Mutations in a minibinder against ribosome-recycling factor

The target was bacterial ribosome-recycling factor.

Target sequence: MNYEEIKSTADNEMKEAVKSFEGRIANIKAGRASESVLDGITFSYFGNETPINQAATITIPEARLLVIKPWDKSNIGPIEKAILKADIGINPQNDGEVIRLPFPTLTEDRRKEYTKEVSKYAEDAKVSIRNKRRDAMDDVKKSEKSGDITEDDRFSLEEELQNITDKSIDEVEKLADKKNKELLTV

Starting binder sequence: SGETKEERIARQLKKAERRAAYIEQQMKKLRKMIESGDDPEEIAKFLLFVIFLMKILKMQLEEIEREMQ

All structures and binding outcomes described here were predicted by a computational model, and none was measured.

1. Variant Y22N+F49K behaved in the model as a weaker binder than the starting design. It replaced an aromatic ring on each of the binder's two helices, Tyr22 with a small amide and Phe49 with a flexible, positively charged side chain. Neither design could be placed reliably on the target, so the loss of aromatic surface was only a possible cause. The starting sequence remained the working design.

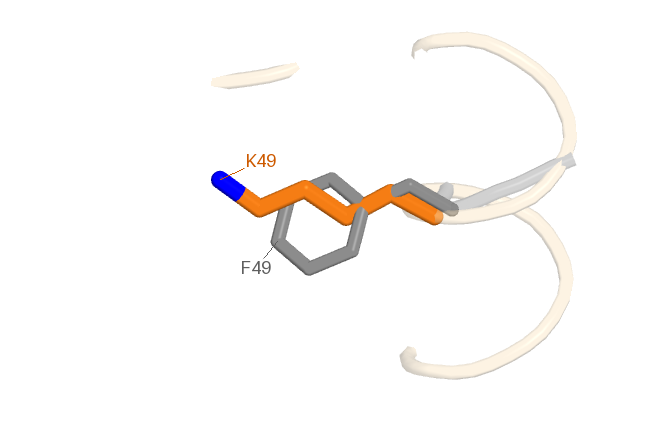
F49K, with the earlier binder superposed on the new pose and no target residue near enough to draw; in the close-ups, old side chains are gray, new ones orange and target residues blue. Throughout, dashed lines are the polar contacts of just the one model drawn; the description keeps to bonds found in a majority of the models.

2. R19K in the binder was expected to lower affinity for the target. This mutation in helix 1 kept the positive charge but gave up arginine's flat guanidinium group, which can donate several hydrogen bonds and stack on rings. Charge alone therefore seemed insufficient here, although both poses were too uncertain to show why. Arg19 was retained.

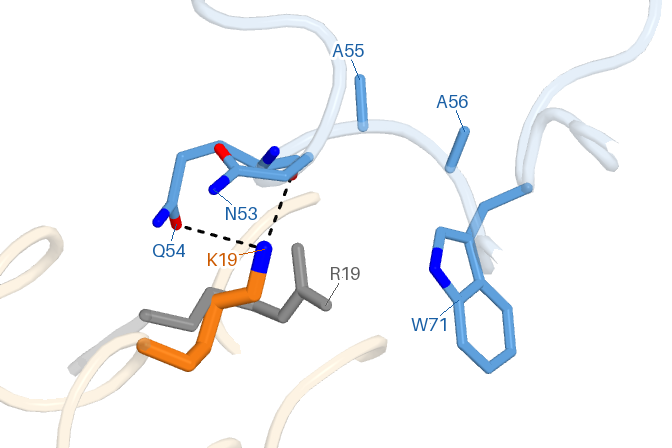
R19K with target residues Asn53, Gln54, Ala55, Ala56 and Trp71.

3. For K15F+F49Q, the predicted change in binding was a decrease. The binder traded a charge for a ring on helix 1, and a ring for a polar amide on helix 2. With no dependable pose before or after, the loss could not be traced to either mutation, and both were dropped.

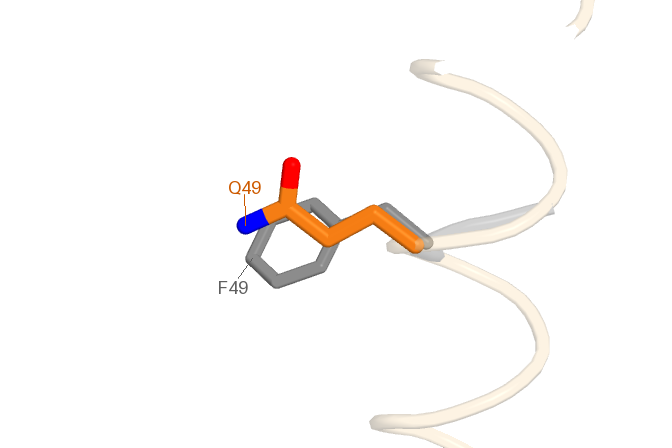
F49Q, with the earlier binder superposed on the new pose and no target residue within drawing range.

4. Variant R19Q+M59K was modelled as a poorer binder than the working design. It removed the charge of binder Arg19 and introduced one in place of the hydrophobic Met59 on helix 2. The result agreed with a preference for arginine at position 19, but the second mutation and the unresolved binding mode left the cause open. Neither mutation was kept.

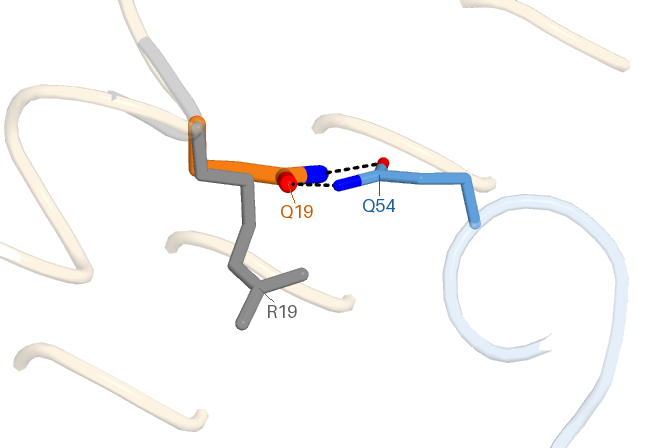
R19Q with target Gln54, the earlier binder overlaid on the new pose.

5. Y22Q was expected to reduce affinity. Glutamine can form hydrogen bonds, as tyrosine can, but offers no broad ring to pack against. Because this mutation was made alone, it suggested that the ring of binder Tyr22 was useful, even though the model still gave no trustworthy contacts. The working design was unchanged.

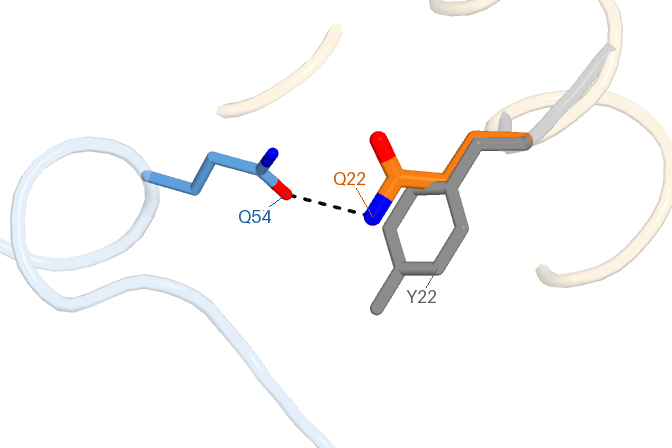
Y22Q with target Gln54, the earlier binder overlaid on the new pose.

6. For M59L, the computed change in binding was essentially none. Methionine and leucine are hydrophobic and similar in size, which may be why binder position 59 tolerated the exchange. The binder's placement remained uncertain, and Met59 stayed in the working design.

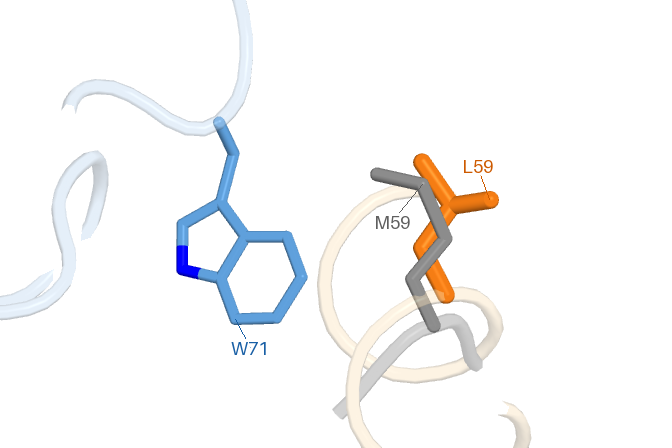
M59L with target Trp71.

7. Variant L48M+Q60N behaved as a compromised binder in the prediction. Both mutations were conservative changes to helix 2: the branched Leu48 became a more flexible methionine, and Gln60 was shortened by one methylene group. No reliable contacts were available to explain the decline or to separate the two effects. The pair was set aside.

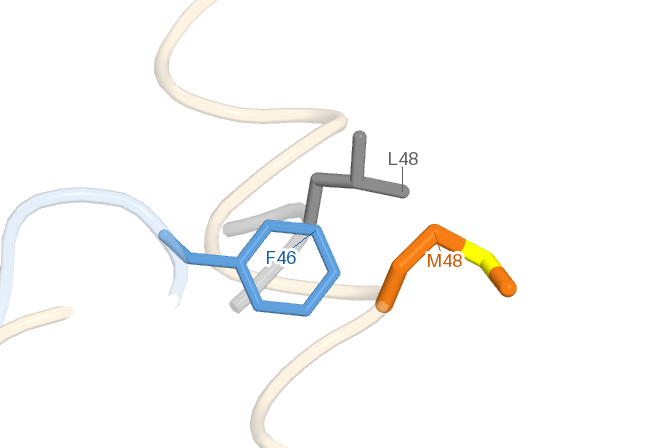
L48M with target Phe46.

8. R18E+F49Y was expected to raise affinity, and it gave the first pose that the model placed with confidence. Binder Tyr49 lay against target Tyr45, Phe46, Asn48 and Thr50 and formed a hydrogen bond to Thr50. Tyrosine keeps the ring of phenylalanine and adds a hydroxyl, a combination suited to this patch of aromatic and polar residues. On helix 1, binder Glu18 only grazed target Gln54. The contacts made Tyr49 a plausible contributor, but the charge reversal at position 18 came with it, so neither could take sole credit. Both mutations entered the working design.

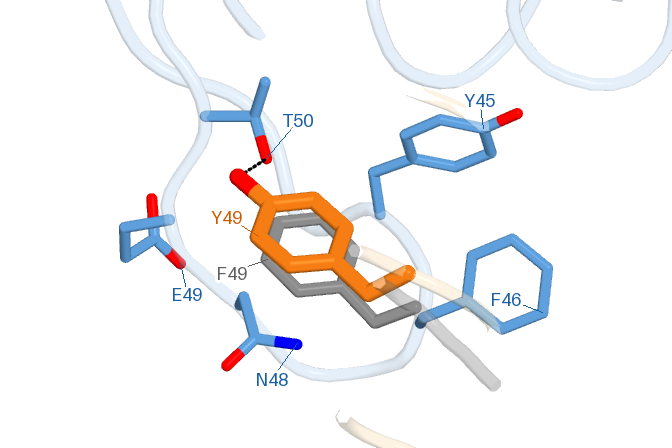
F49Y with target residues Tyr45, Phe46, Asn48, Glu49 and Thr50.

9. For I51K+K55E, predicted binding was about level with the new working design. Binder position 51 made no lasting contact with the target as either isoleucine or lysine. Lys55 had made none either, and Glu55 merely brushed target Trp71. These helix 2 positions probably tolerated changes in charge because they lay outside the main interface. Elsewhere, binder Arg19 gained a hydrogen bond to the backbone of target Ala56, without a net benefit to the variant. The mutations were not carried forward.

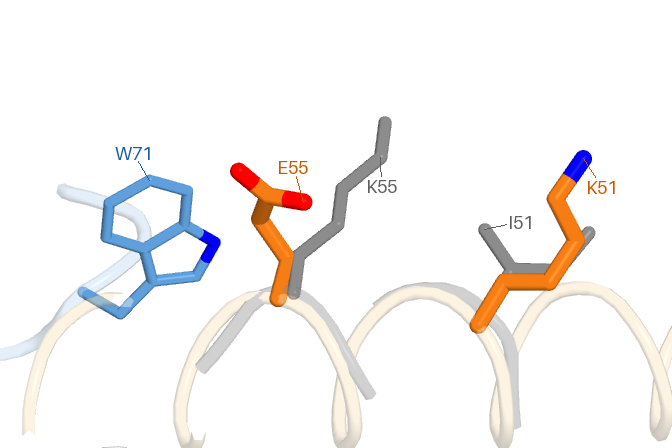
I51K+K55E with target Trp71.

10. Variant Y22H+Y49R was modelled as a severely compromised binder. In the working design, binder Tyr22 rested on target Pro51 and Gln54, while Tyr49 covered the patch around target Tyr45 and hydrogen-bonded to Thr50. With a smaller ring at one position and a long, charged side chain at the other, the variant no longer had a well-defined pose. Lost aromatic packing was a likely cause, though the share of each mutation was unknown. Both tyrosines were retained.

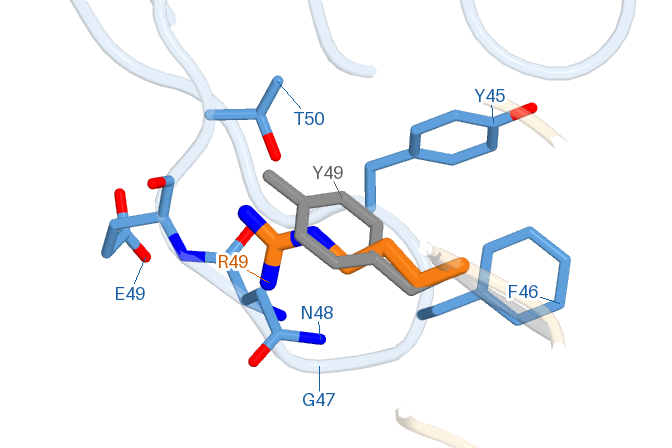
Y49R, with the variant superposed on the earlier design's pose, beside target Tyr45, Phe46, Gly47, Asn48, Glu49 and Thr50.

11. L48S+Y49Q was expected to weaken binding. Binder Leu48 and Tyr49 had both pressed against target Phe46, and after their replacement the model could not settle the binder on the target. Serine is too small and polar to mimic leucine, and glutamine keeps hydrogen-bonding capacity without a ring. The result suggested that this part of the target needed nonpolar surface from the binder. The working design stayed as it was.

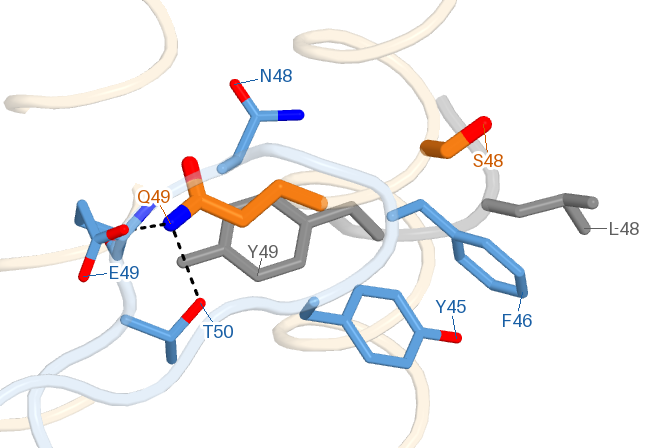
L48S+Y49Q with target residues Tyr45, Phe46, Asn48, Glu49 and Thr50.

12. For E3D+I56G, the predicted change in binding was a large increase. Binder position 3, in the N-terminal loop, had no persistent target contact before or after. Ile56 on helix 2 had packed against target Trp71, whereas Gly56 hardly reached it. Other contacts shifted as well: binder Arg19 now lay against Trp71 and hydrogen-bonded to the backbone of target Ala56, and binder Phe52 lost its contact with target Phe46 while gaining one with Ala55. Glycine usually costs helix stability, but removing the bulky isoleucine may have let its neighbours fit better around Trp71. This remained an inference, since I56G was never tried without E3D. Both mutations were carried forward.

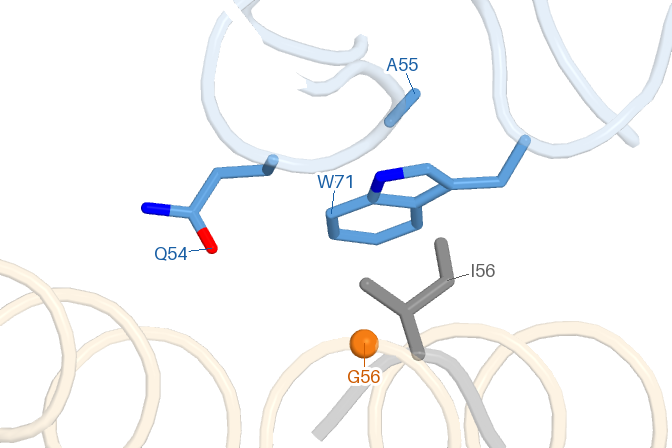
I56G with target residues Gln54, Ala55 and Trp71.

13. Variant K15H+Y49H behaved in the model as a much weaker binder. Binder Lys15 had formed a salt bridge with target Glu35, but the shorter, mostly neutral His15 only skimmed Glu35 and Ile58. Binder His49 kept the hydrogen bond to target Thr50 and the packing on Tyr45 and Asn48, yet no longer packed against Phe46 or Thr50. At target Trp71, binder Lys55 gained a contact and Arg19 lost one. The missing salt bridge and the smaller ring could both have contributed, and the surviving hydrogen bond evidently did not make up for the losses. Neither mutation was adopted.

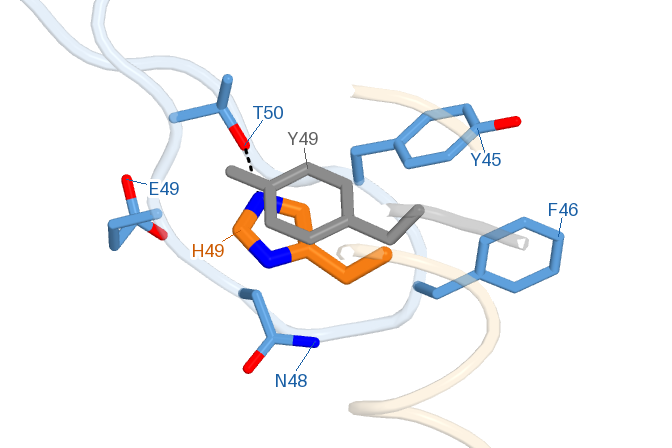
Y49H with target residues Tyr45, Phe46, Asn48, Glu49 and Thr50.

14. Y22E+M27K was expected to lower affinity sharply. It removed the binder ring that had rested on target Pro51 and Gln54, and the pose became unreliable. Aromatic rings pack well on proline, whereas glutamate offers little comparable surface, a reading consistent with the earlier decline for Y22Q alone. Binder Met27 had made no stable target contact, but a lysine there might have disturbed the binder's own fold. The variant was discarded.

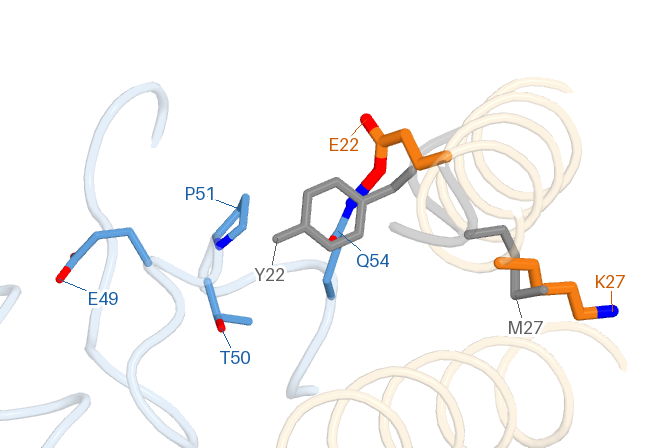
Y22E+M27K with target residues Glu49, Thr50, Pro51 and Gln54.

15. For Q60N, the computed change in binding was an increase. Neither Gln60 nor Asn60 on binder helix 2 touched the target consistently, so the contacts did not explain the gain. The same mutation had been part of a losing pair in variant 7, where either L48M or the different background may have accounted for the opposite result. Q60N joined the working design.

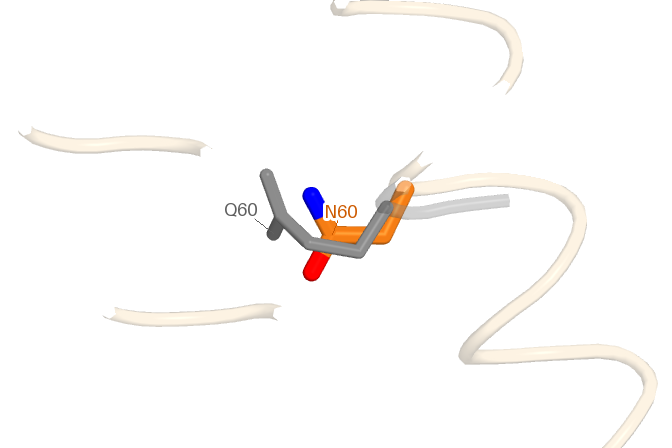
Q60N, with no target residue close enough to be shown.

The best design overall was E3D+R18E+F49Y+I56G+Q60N. It was predicted to bind far better than the starting design, and its interface was modelled with confidence.

Final binder sequence: SGDTKEERIARQLKKAEERAAYIEQQMKKLRKMIESGDDPEEIAKFLLYVIFLMKGLKMNLEEIEREMQ

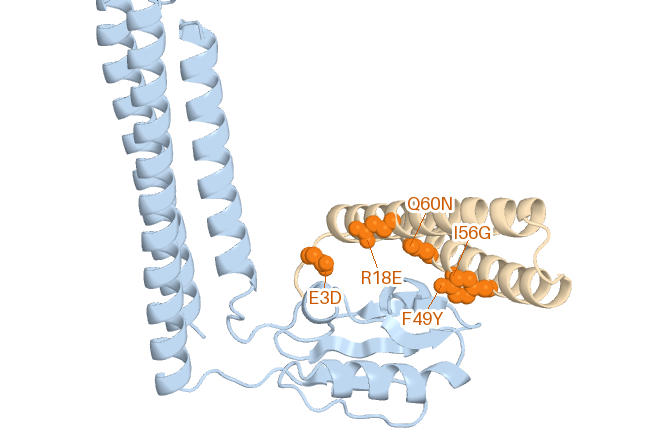
The final complex, with the target in pale blue, the binder in pale orange and side chains that differ from the start as orange spheres.

On binder helix 1, the predictions favored two basic residues and an aromatic one. Lys15 had the reach and charge to pair with target Glu35, and it also hydrogen-bonded to the backbone of Ile58. Binder Arg19 bonded to the backbone of target Asn53 and Ala56 while lying against Trp71, and even lysine had been a poorer choice there in the starting design. Binder Tyr22 supplied a ring for target Pro51 and Gln54.

On helix 2, they favored a largely hydrophobic face built around Tyr49, which combined broad packing on target Tyr45, Phe46, Asn48 and Thr50 with a hydrogen bond to Thr50. Around it, binder Phe46 met target Asn48, binder Leu48 met target Phe46, and binder Leu53 met target Gln54. Binder Phe52 spanned target Tyr45, Ala55 and Trp71, and binder Met59 added further packing on Trp71. The best-ranked designs also had glycine at binder position 56, which suggested leaving room beside that tryptophan. Asparagine was preferred at position 60 in the final background, for no visible reason.

The predictions argued against replacing binder Lys15, Arg19, Tyr22 or Leu48, and against lysine, arginine, glutamine or histidine at position 49. Every variant that made such a change ranked lower, although only positions 19 and 22 among these were tested by single mutations.